The surface this minibinder covers on bacterial cytosine deaminase, an enzyme that converts cytosine to uracil, is mostly one helix plus the strand and loop that follow it. Its middle is hydrophobic, and its edges carry polar and basic groups.

Target sequence: MPKVGCSSPPFVEPHIHLDTTQTAGEPSWNQSGTLFEGIERWAERKAMLTHEDVKSRAMQTLKWQMANGIQYVRTHVDVSDPTLTALKAMLEVKQEVAPWVDMQIVAFPQEGILSYPNGEALLEEALRLGADVIGAIPHFEFTREYGVESLHKIFALAQKYDRLIDVHCDEIDDEQSRFVETVAALAHRDAMGARVTASHTTAMHSYNGAYASRLFRLLKMSGINFVANPLVKHSLARTV

Starting design, 65 residues: ESLEERIRKAIARSMIRMFRNLVREHPGDFTPENLRRIERMLEELARSEDPDAVFTRILNYMARA

Computed backbone of the complex, before any changes:
Amino acid sequence: MPKVGCSSPPFVEPHIHLDTTQTAGEPSWNQSGTLFEGIERWAERKAMLTHEDVKSRAMQTLKWQMANGIQYVRTHVDVSDPTLTALKAMLEVKQEVAPWVDMQIVAFPQEGILSYPNGEALLEEALRLGADVIGAIPHFEFTREYGVESLHKIFALAQKYDRLIDVHCDEIDDEQSRFVETVAALAHRDAMGARVTASHTTAMHSYNGAYASRLFRLLKMSGINFVANPLVKHSLARTV
Amino acid sequence: ESLEERIRKAIARSMIRMFRNLVREHPGDFTPENLRRIERMLEELARSEDPDAVFTRILNYMARA
């Protein structure tokens, strides 16, 4: 039963990127439809951001969501930006909509923690500024080892700042992308599965049965949560 | 049938295969009610226009069952 007695569907938006809304095709379209090209197009648009640009677009999207009965929103905000423009704008939006929407901001290192200049410092600064949730993108780090190390870093930060975790996890159609096992193992180690979300997990459908069986036993031990994200993937990759 | 629709259906079939292989590997991990619920959700997955959403729902169910 929902806390507020709101009727379905849905009054929760568990995964959105409010900082990228309404930017498809600016400055140019994603021609290949791939996630990697989508990240490149966003990097080009990110260079054009202003504080007011971010607030205006986020507020418009939130008004549409509120009109549809959404009262809880988790938004991922790209902190791979030395100015943290989108984050600072989104922190203001959170305050402004607070009477109507409970908004959580994920400090999302779109271009990596270890693989982006000062990525770890930017992530920590985002938490100090007020981000509610720590993000990561281990499958986009330069190496598998960097991806694993990035996950250890965010679990340490979660202990330090008493924050939630939400990982863009294995968002790639590659059976060798298995970072969800590291997320689960660390959540189990730290007994914090209720505070941890693995988003996407696209690679999982390609896992063989023997690995999947071992993995699911670990997932049960870990208690982590899963969220799909078809709308954001389409926005970055191919949709207008 | 568009290319996008063919890819979506191929992904859904791969998801269904993964879940069925998982169950087959260790069937004792699942009660008869678990298996009935999973099969109903796999049928929904097979016809869904949004396979990622159904997949995630099954995943949360199985990780908690």

Nothing here is measured in a laboratory: the structures are computed, and each effect is called from how a structure prediction model scores the interface.

The binder meets the target with helix 1, helix 3 and the loop after helix 1. In the starting model, helix 1 places Ser14, Met15 and Met18 against the target's His205, and Leu22 against Ala212, Ser213 and Phe216. From helix 3, Phe55 reaches the target's Met204 and His205, Leu59 sits among Met204, Phe216 and Phe226, and Thr56 and Asn60 follow the strand at Phe226. At the edges, Asp29 forms a salt bridge with the target's Arg217, and Arg64 hydrogen-bonds to Asn225. This design is the first incumbent.

The first mutant changes one residue in the middle of helix 3, L59W. Following L59W, the target is predicted to be bound far worse than by the incumbent, which stays in place. Trp59 keeps leucine's contacts with the target's Met204, Phe216 and Phe226 and adds Leu219, while Ser14 and Met18 lose contact with His205. The contact list alone doesn't account for so large a drop; the extra bulk of tryptophan in a filled spot is a possible cause.

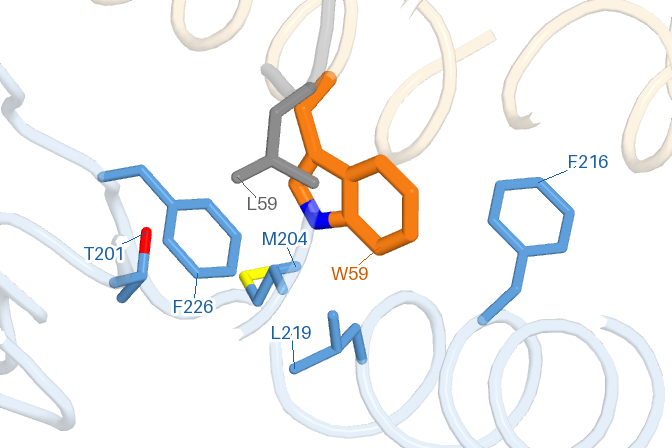
L59W beside the target's Met204, Phe216, Leu219 and Phe226, with the old side chain in gray, the new one in orange and target residues in blue. Dashes in these pictures mark polar contacts in a single prediction; the text goes by what most predictions agree on, which may be fewer bonds.

The next mutant is N21I/D50M, one change on helix 1 and one in the loop before helix 3. Judged against the incumbent, its predicted hold on the target is firmer, and it becomes the new incumbent. Asn21 only grazes the target's Gly209, whereas Ile21 rests against it; Asp50 grazes Pro230, and Met50 makes full contact. Both changes put a hydrophobic side chain where a polar or charged one had little to do, which probably helps, though their shares can't be separated. Ser14 and Met18 lose the same His205 contacts as in the L59W mutant, so that loss needn't be costly.

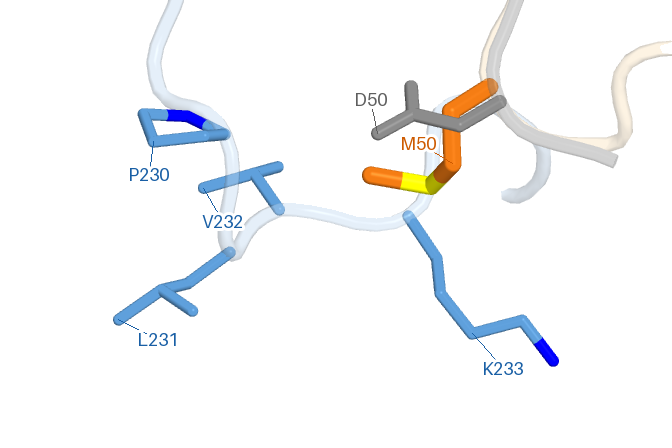
D50M in the loop before helix 3, near the target's Pro230, Leu231, Val232 and Lys233.

I11A/A53V trims a side chain near the start of helix 1 and enlarges one at the start of helix 3. It appears to have no effect on predicted binding, and the incumbent stays. Ile11 has only a marginal contact with the target's His205, and Ala11 has none. Val53 gains contact with Pro230, where Ala53 merely brushes Ala228. The small loss and small gain may offset each other, or neither may matter.

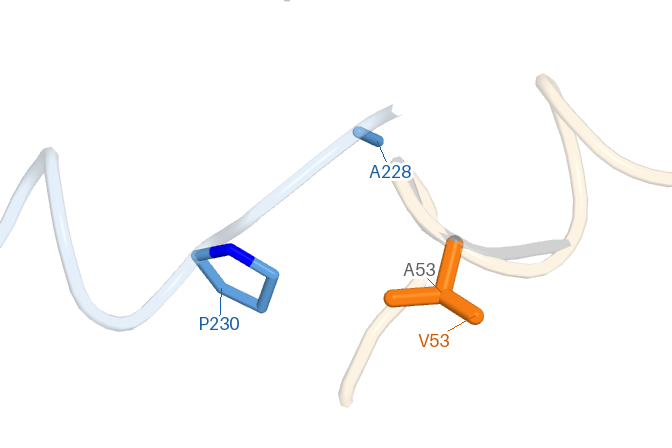
A53V at the start of helix 3, with the target's Ala228 and Pro230.

F55W/L59E changes two neighboring contact residues on helix 3. By prediction, it may render the binder far less potent than the incumbent, and it is set aside. In the incumbent, Phe55 packs against the target's Met204 and His205, and Leu59 against Met204 and Phe226. The mutant has no reliably modelled pose, so its new contacts can't be read. A negative charge at position 59, facing methionine and phenylalanine, is a likely problem, but the tryptophan may contribute.

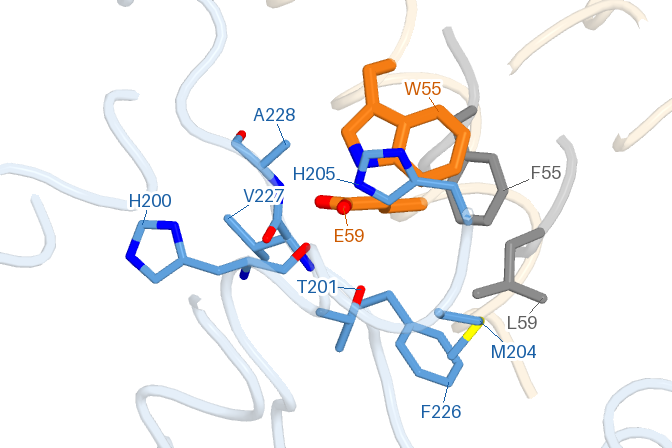
L59E and F55W laid onto the earlier design's pose, near the target's His200, Thr201, Met204, His205, Phe226, Val227 and Ala228.

F30Y/F55Y adds a hydroxyl to two phenylalanines, one in the loop after helix 1 and one on helix 3. As a variant of the incumbent, it is predicted to be a far weaker binder and isn't kept. Phe30 packs on the target's Phe216, but Tyr30 only skims Phe216 and Lys220. Tyr55 leaves Met204 and His205 for faint contact with His200 and Thr201, and the whole pose shifts. The added polarity may suit these hydrophobic contacts poorly; which tyrosine matters more is unknown.

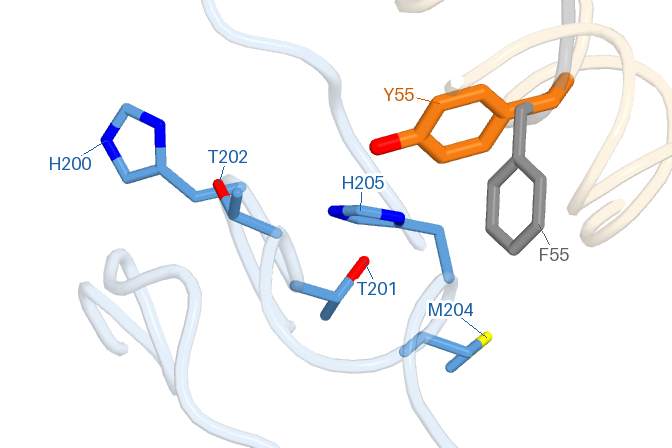
F55Y on helix 3, with the target's His200, Thr201, Thr202, Met204 and His205.

A63L, near the end of helix 3, is a single change. Evaluated for its effect on binding, it gets a favorable predicted call and becomes the incumbent. Ala63 barely reaches the target's Phe216 and Lys220. Leu63 packs against both, and against Leu219 and Phe226 as well. Ser14 gives up a hydrogen bond to the backbone of His205, yet the prediction still improves. A larger hydrophobic side chain probably fills space that alanine leaves open.

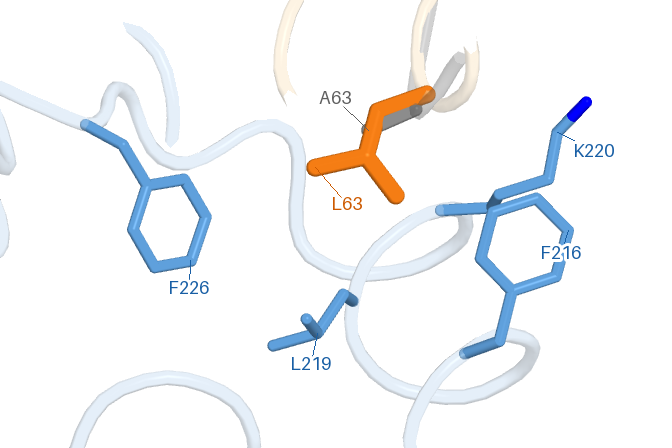
A63L near the end of helix 3, with the target's Phe216, Leu219, Lys220 and Phe226.

E25K/F30H/R64S touches the end of helix 1, the loop after it and the end of helix 3. Following these three changes, the target is predicted to be bound far worse than by the incumbent, which remains. Position 25 only grazes the target's Ser213 with either residue. His30 loses Phe216, Ser64 loses the hydrogen bond to Asn225, and the unchanged His26 loses contacts with Ser213 and Phe216. The lost hydrophobic contact and hydrogen bond plausibly both hurt, but the three changes can't be ranked.

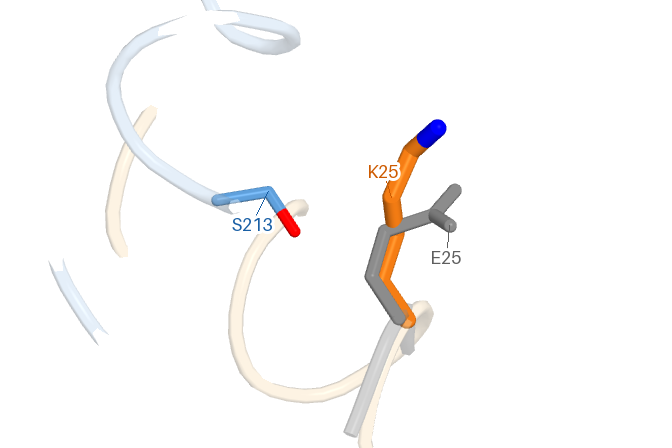
E25K at the end of helix 1, with the target's Ser213.

F55V/A65Q shortens a helix 3 contact residue and lengthens the binder's last residue. Judged against the incumbent, the mutant's predicted hold is neither firmer nor looser, so nothing is carried forward. Val55 no longer reaches the target's Met204 or His205, and position 65 loses its backbone hydrogen bond to Lys220. In exchange, Ile11 and Ser14 engage His205 and Met15 engages Met204. These gains from helix 1 may compensate, which suggests that Phe55 isn't indispensable.

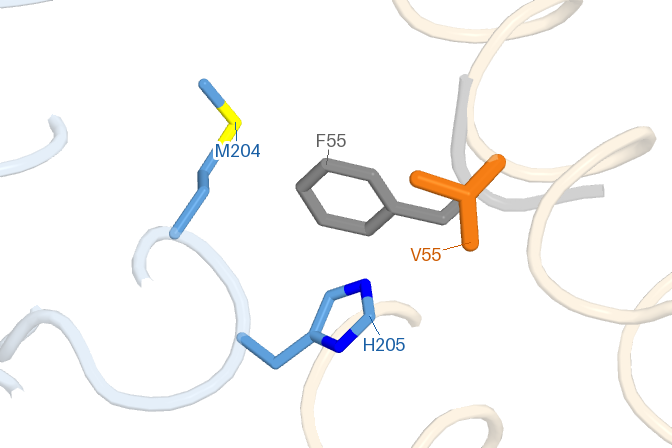
F55V on helix 3, with the target's Met204 and His205.

F55W/T56Y places two large aromatic residues side by side on helix 3. It appears to impair predicted binding severely, and the incumbent holds. Trp55 keeps phenylalanine's contacts with the target's Met204 and His205. Tyr56 gives up Phe226 but keeps Val227 and Ala228, and it adds packing on His200 and hydrogen bonds to Thr201 and the backbone of His200. The contacts look richer, so they don't explain the result; too much bulk for the space is one possibility.

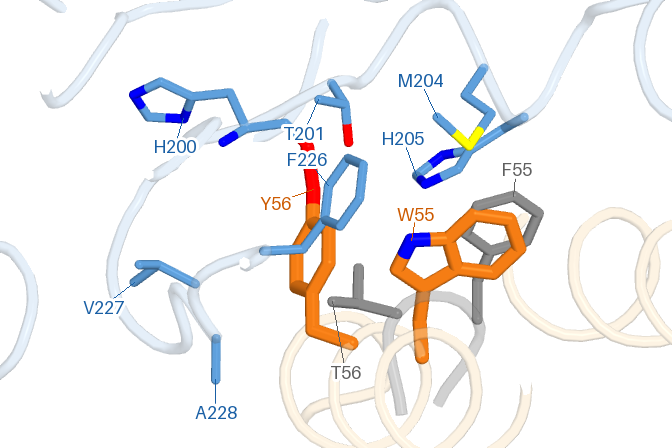
T56Y and F55W on helix 3, with the target's His200, Thr201, Met204, His205, Phe226, Val227 and Ala228.

F30T/D52N changes the loop after helix 1 and the start of helix 3. By prediction, it may render the binder less potent than the incumbent, a plain rather than a large loss, and it is dropped. Thr30 no longer reaches the target's Phe216, while Asn52 keeps aspartate's contact with His205. The smaller, more polar threonine is the likelier cause, though the lost charge at position 52 can't be excluded.

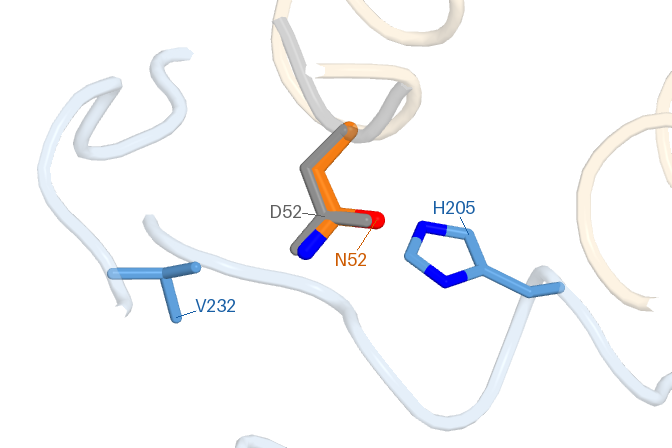
D52N at the start of helix 3, with the target's His205 and Val232.

M18F/H26Y/T56V changes helix 1, the following loop and helix 3. As a variant of the incumbent, it is predicted to be an equally effective binder, so the incumbent stays. Phe18 adds the target's Met204 and His205 to methionine's contact with Ala212. Tyr26 keeps the hydrogen bond to the backbone of Ser213 but loses the one to its side chain. Val56 keeps threonine's contacts with Phe226, Val227 and Ala228. The gains at position 18 may be offset elsewhere, but the set doesn't show where.

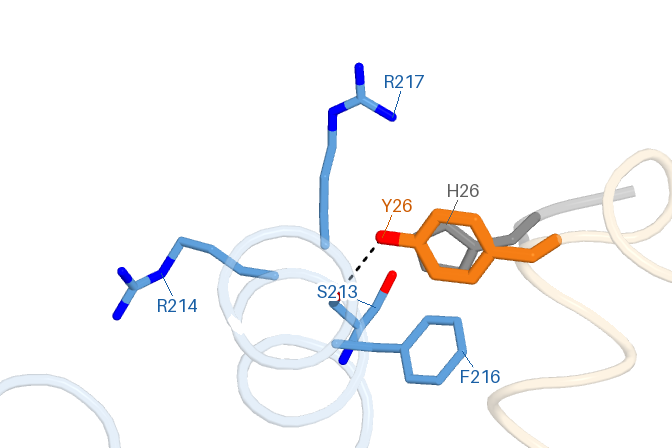
H26Y in the loop after helix 1, with the target's Ser213, Arg214, Phe216 and Arg217.

I11R/M18F/T56V repeats two of those changes, leaves His26 alone and alters position 11 on helix 1. Its predicted call is favorable, and it becomes the incumbent. Arg11 hydrogen-bonds to the target's His205, which Ile11 doesn't steadily touch. Phe18 again spans Met204, His205 and Ala212, and Val56 holds the same three residues as threonine. Broader aromatic contact at position 18 may help, but the credit belongs to the set.

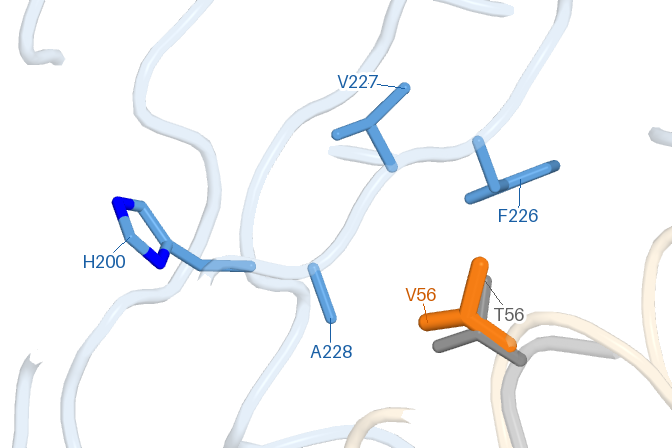
T56V on helix 3, with the target's His200, Phe226, Val227 and Ala228.

R11V tests position 11 alone. Following R11V, the target is predicted to be bound about as well as by the incumbent, which keeps its arginine. Val11 replaces the hydrogen bond to the target's His205 with packing on the same residue. Polar and hydrophobic contact seem interchangeable here, so the arginine's hydrogen bond isn't essential.

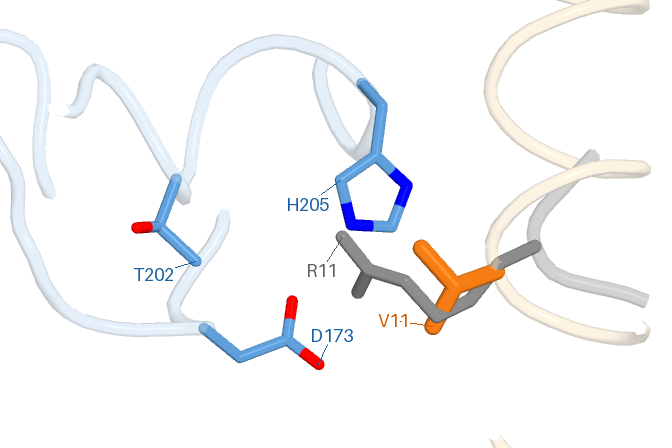
R11V on helix 1, with the target's Asp173, Thr202 and His205.

R17H/F18Y changes adjacent residues on helix 1. Judged against the incumbent, the mutant's predicted hold is far looser, and it is rejected. Arg17 only grazes the target's His205 and Tyr207, while Phe18 packs on Met204, His205 and Ala212. No dependable pose emerges for the mutant, so there are no new contacts to compare. Tyrosine's hydroxyl may fit poorly beside methionine and alanine, but the change at position 17 clouds the matter.

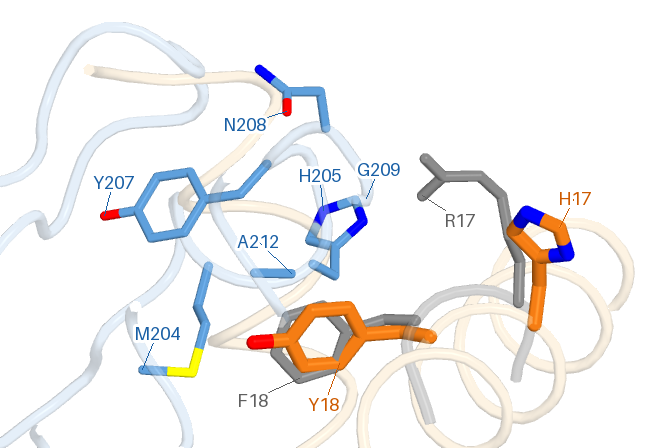
F18Y and R17H laid onto the earlier design's pose, near the target's Met204, His205, Tyr207, Asn208, Gly209 and Ala212.

I21L/F30I swaps one hydrophobic residue for another at two places, on helix 1 and in the loop after it. It appears to impair predicted binding severely, and the incumbent stands. Leu21 still packs on the target's Gly209, but Ile30 loses Phe216 and the pose shifts. The loss of an aromatic side chain at position 30 is the more visible difference, though the leucine may also contribute.

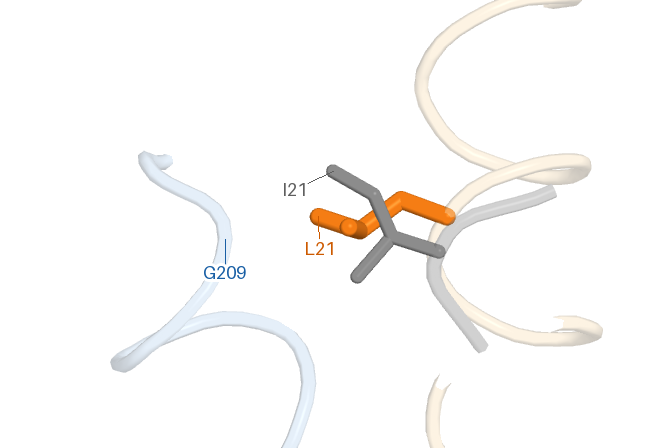
I21L on helix 1, with the target's Gly209.

The overall best is therefore the I11R/M18F/T56V mutant, which also carries N21I, D50M and A63L. It is predicted to be a far better binder than the starting design.

Final design: ESLEERIRKARARSMIRFFRILVREHPGDFTPENLRRIERMLEELARSEMPDAVFVRILNYMLRA

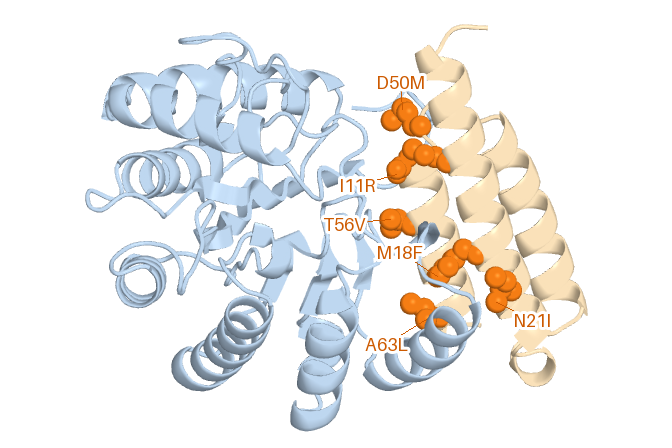
The whole final complex, with the target in pale blue, the binder in pale orange and the side chains that differ from the start as orange spheres.

What this target wants, as far as the predictions show, is a well-fitted hydrophobic core with polar contacts around it. On helix 3, they favor leucine at position 59, against the target's Met204 and Phe226, and leucine at position 63, reaching Phe216, Leu219, Lys220 and Phe226. Only the second gain is isolated to a single change. Tryptophan at 59 is costly by itself, and glutamate fares badly alongside F55W. Position 56 accepts threonine or valine; tyrosine appears only in a failing pair. Phenylalanine at 55 is a sound choice, but valine is tolerated alongside A65Q.

In the loop after helix 1, the predictions favor keeping Phe30 against the target's Phe216. Tyrosine, histidine, threonine and isoleucine all sit in weaker mutants, though always with other changes. On helix 1, phenylalanine at 18 and isoleucine at 21 belong to improved sets, as does methionine at 50 in the loop before helix 3. Position 11 is permissive: arginine and valine score alike.

Around this core, Ser14 hydrogen-bonds to the target's His205, His26 to Ser213, Asn60 to the backbone of Phe226 and Arg64 to Asn225, while Asp29 pairs with the basic Lys220. These are reasonable to keep, though no change isolates their worth. The main things to avoid are charge or excess bulk at position 59, crowded aromatics at 55 and 56, and the loss of Phe30. More contacts don't guarantee a better prediction, as L59W and F55W/T56Y both show.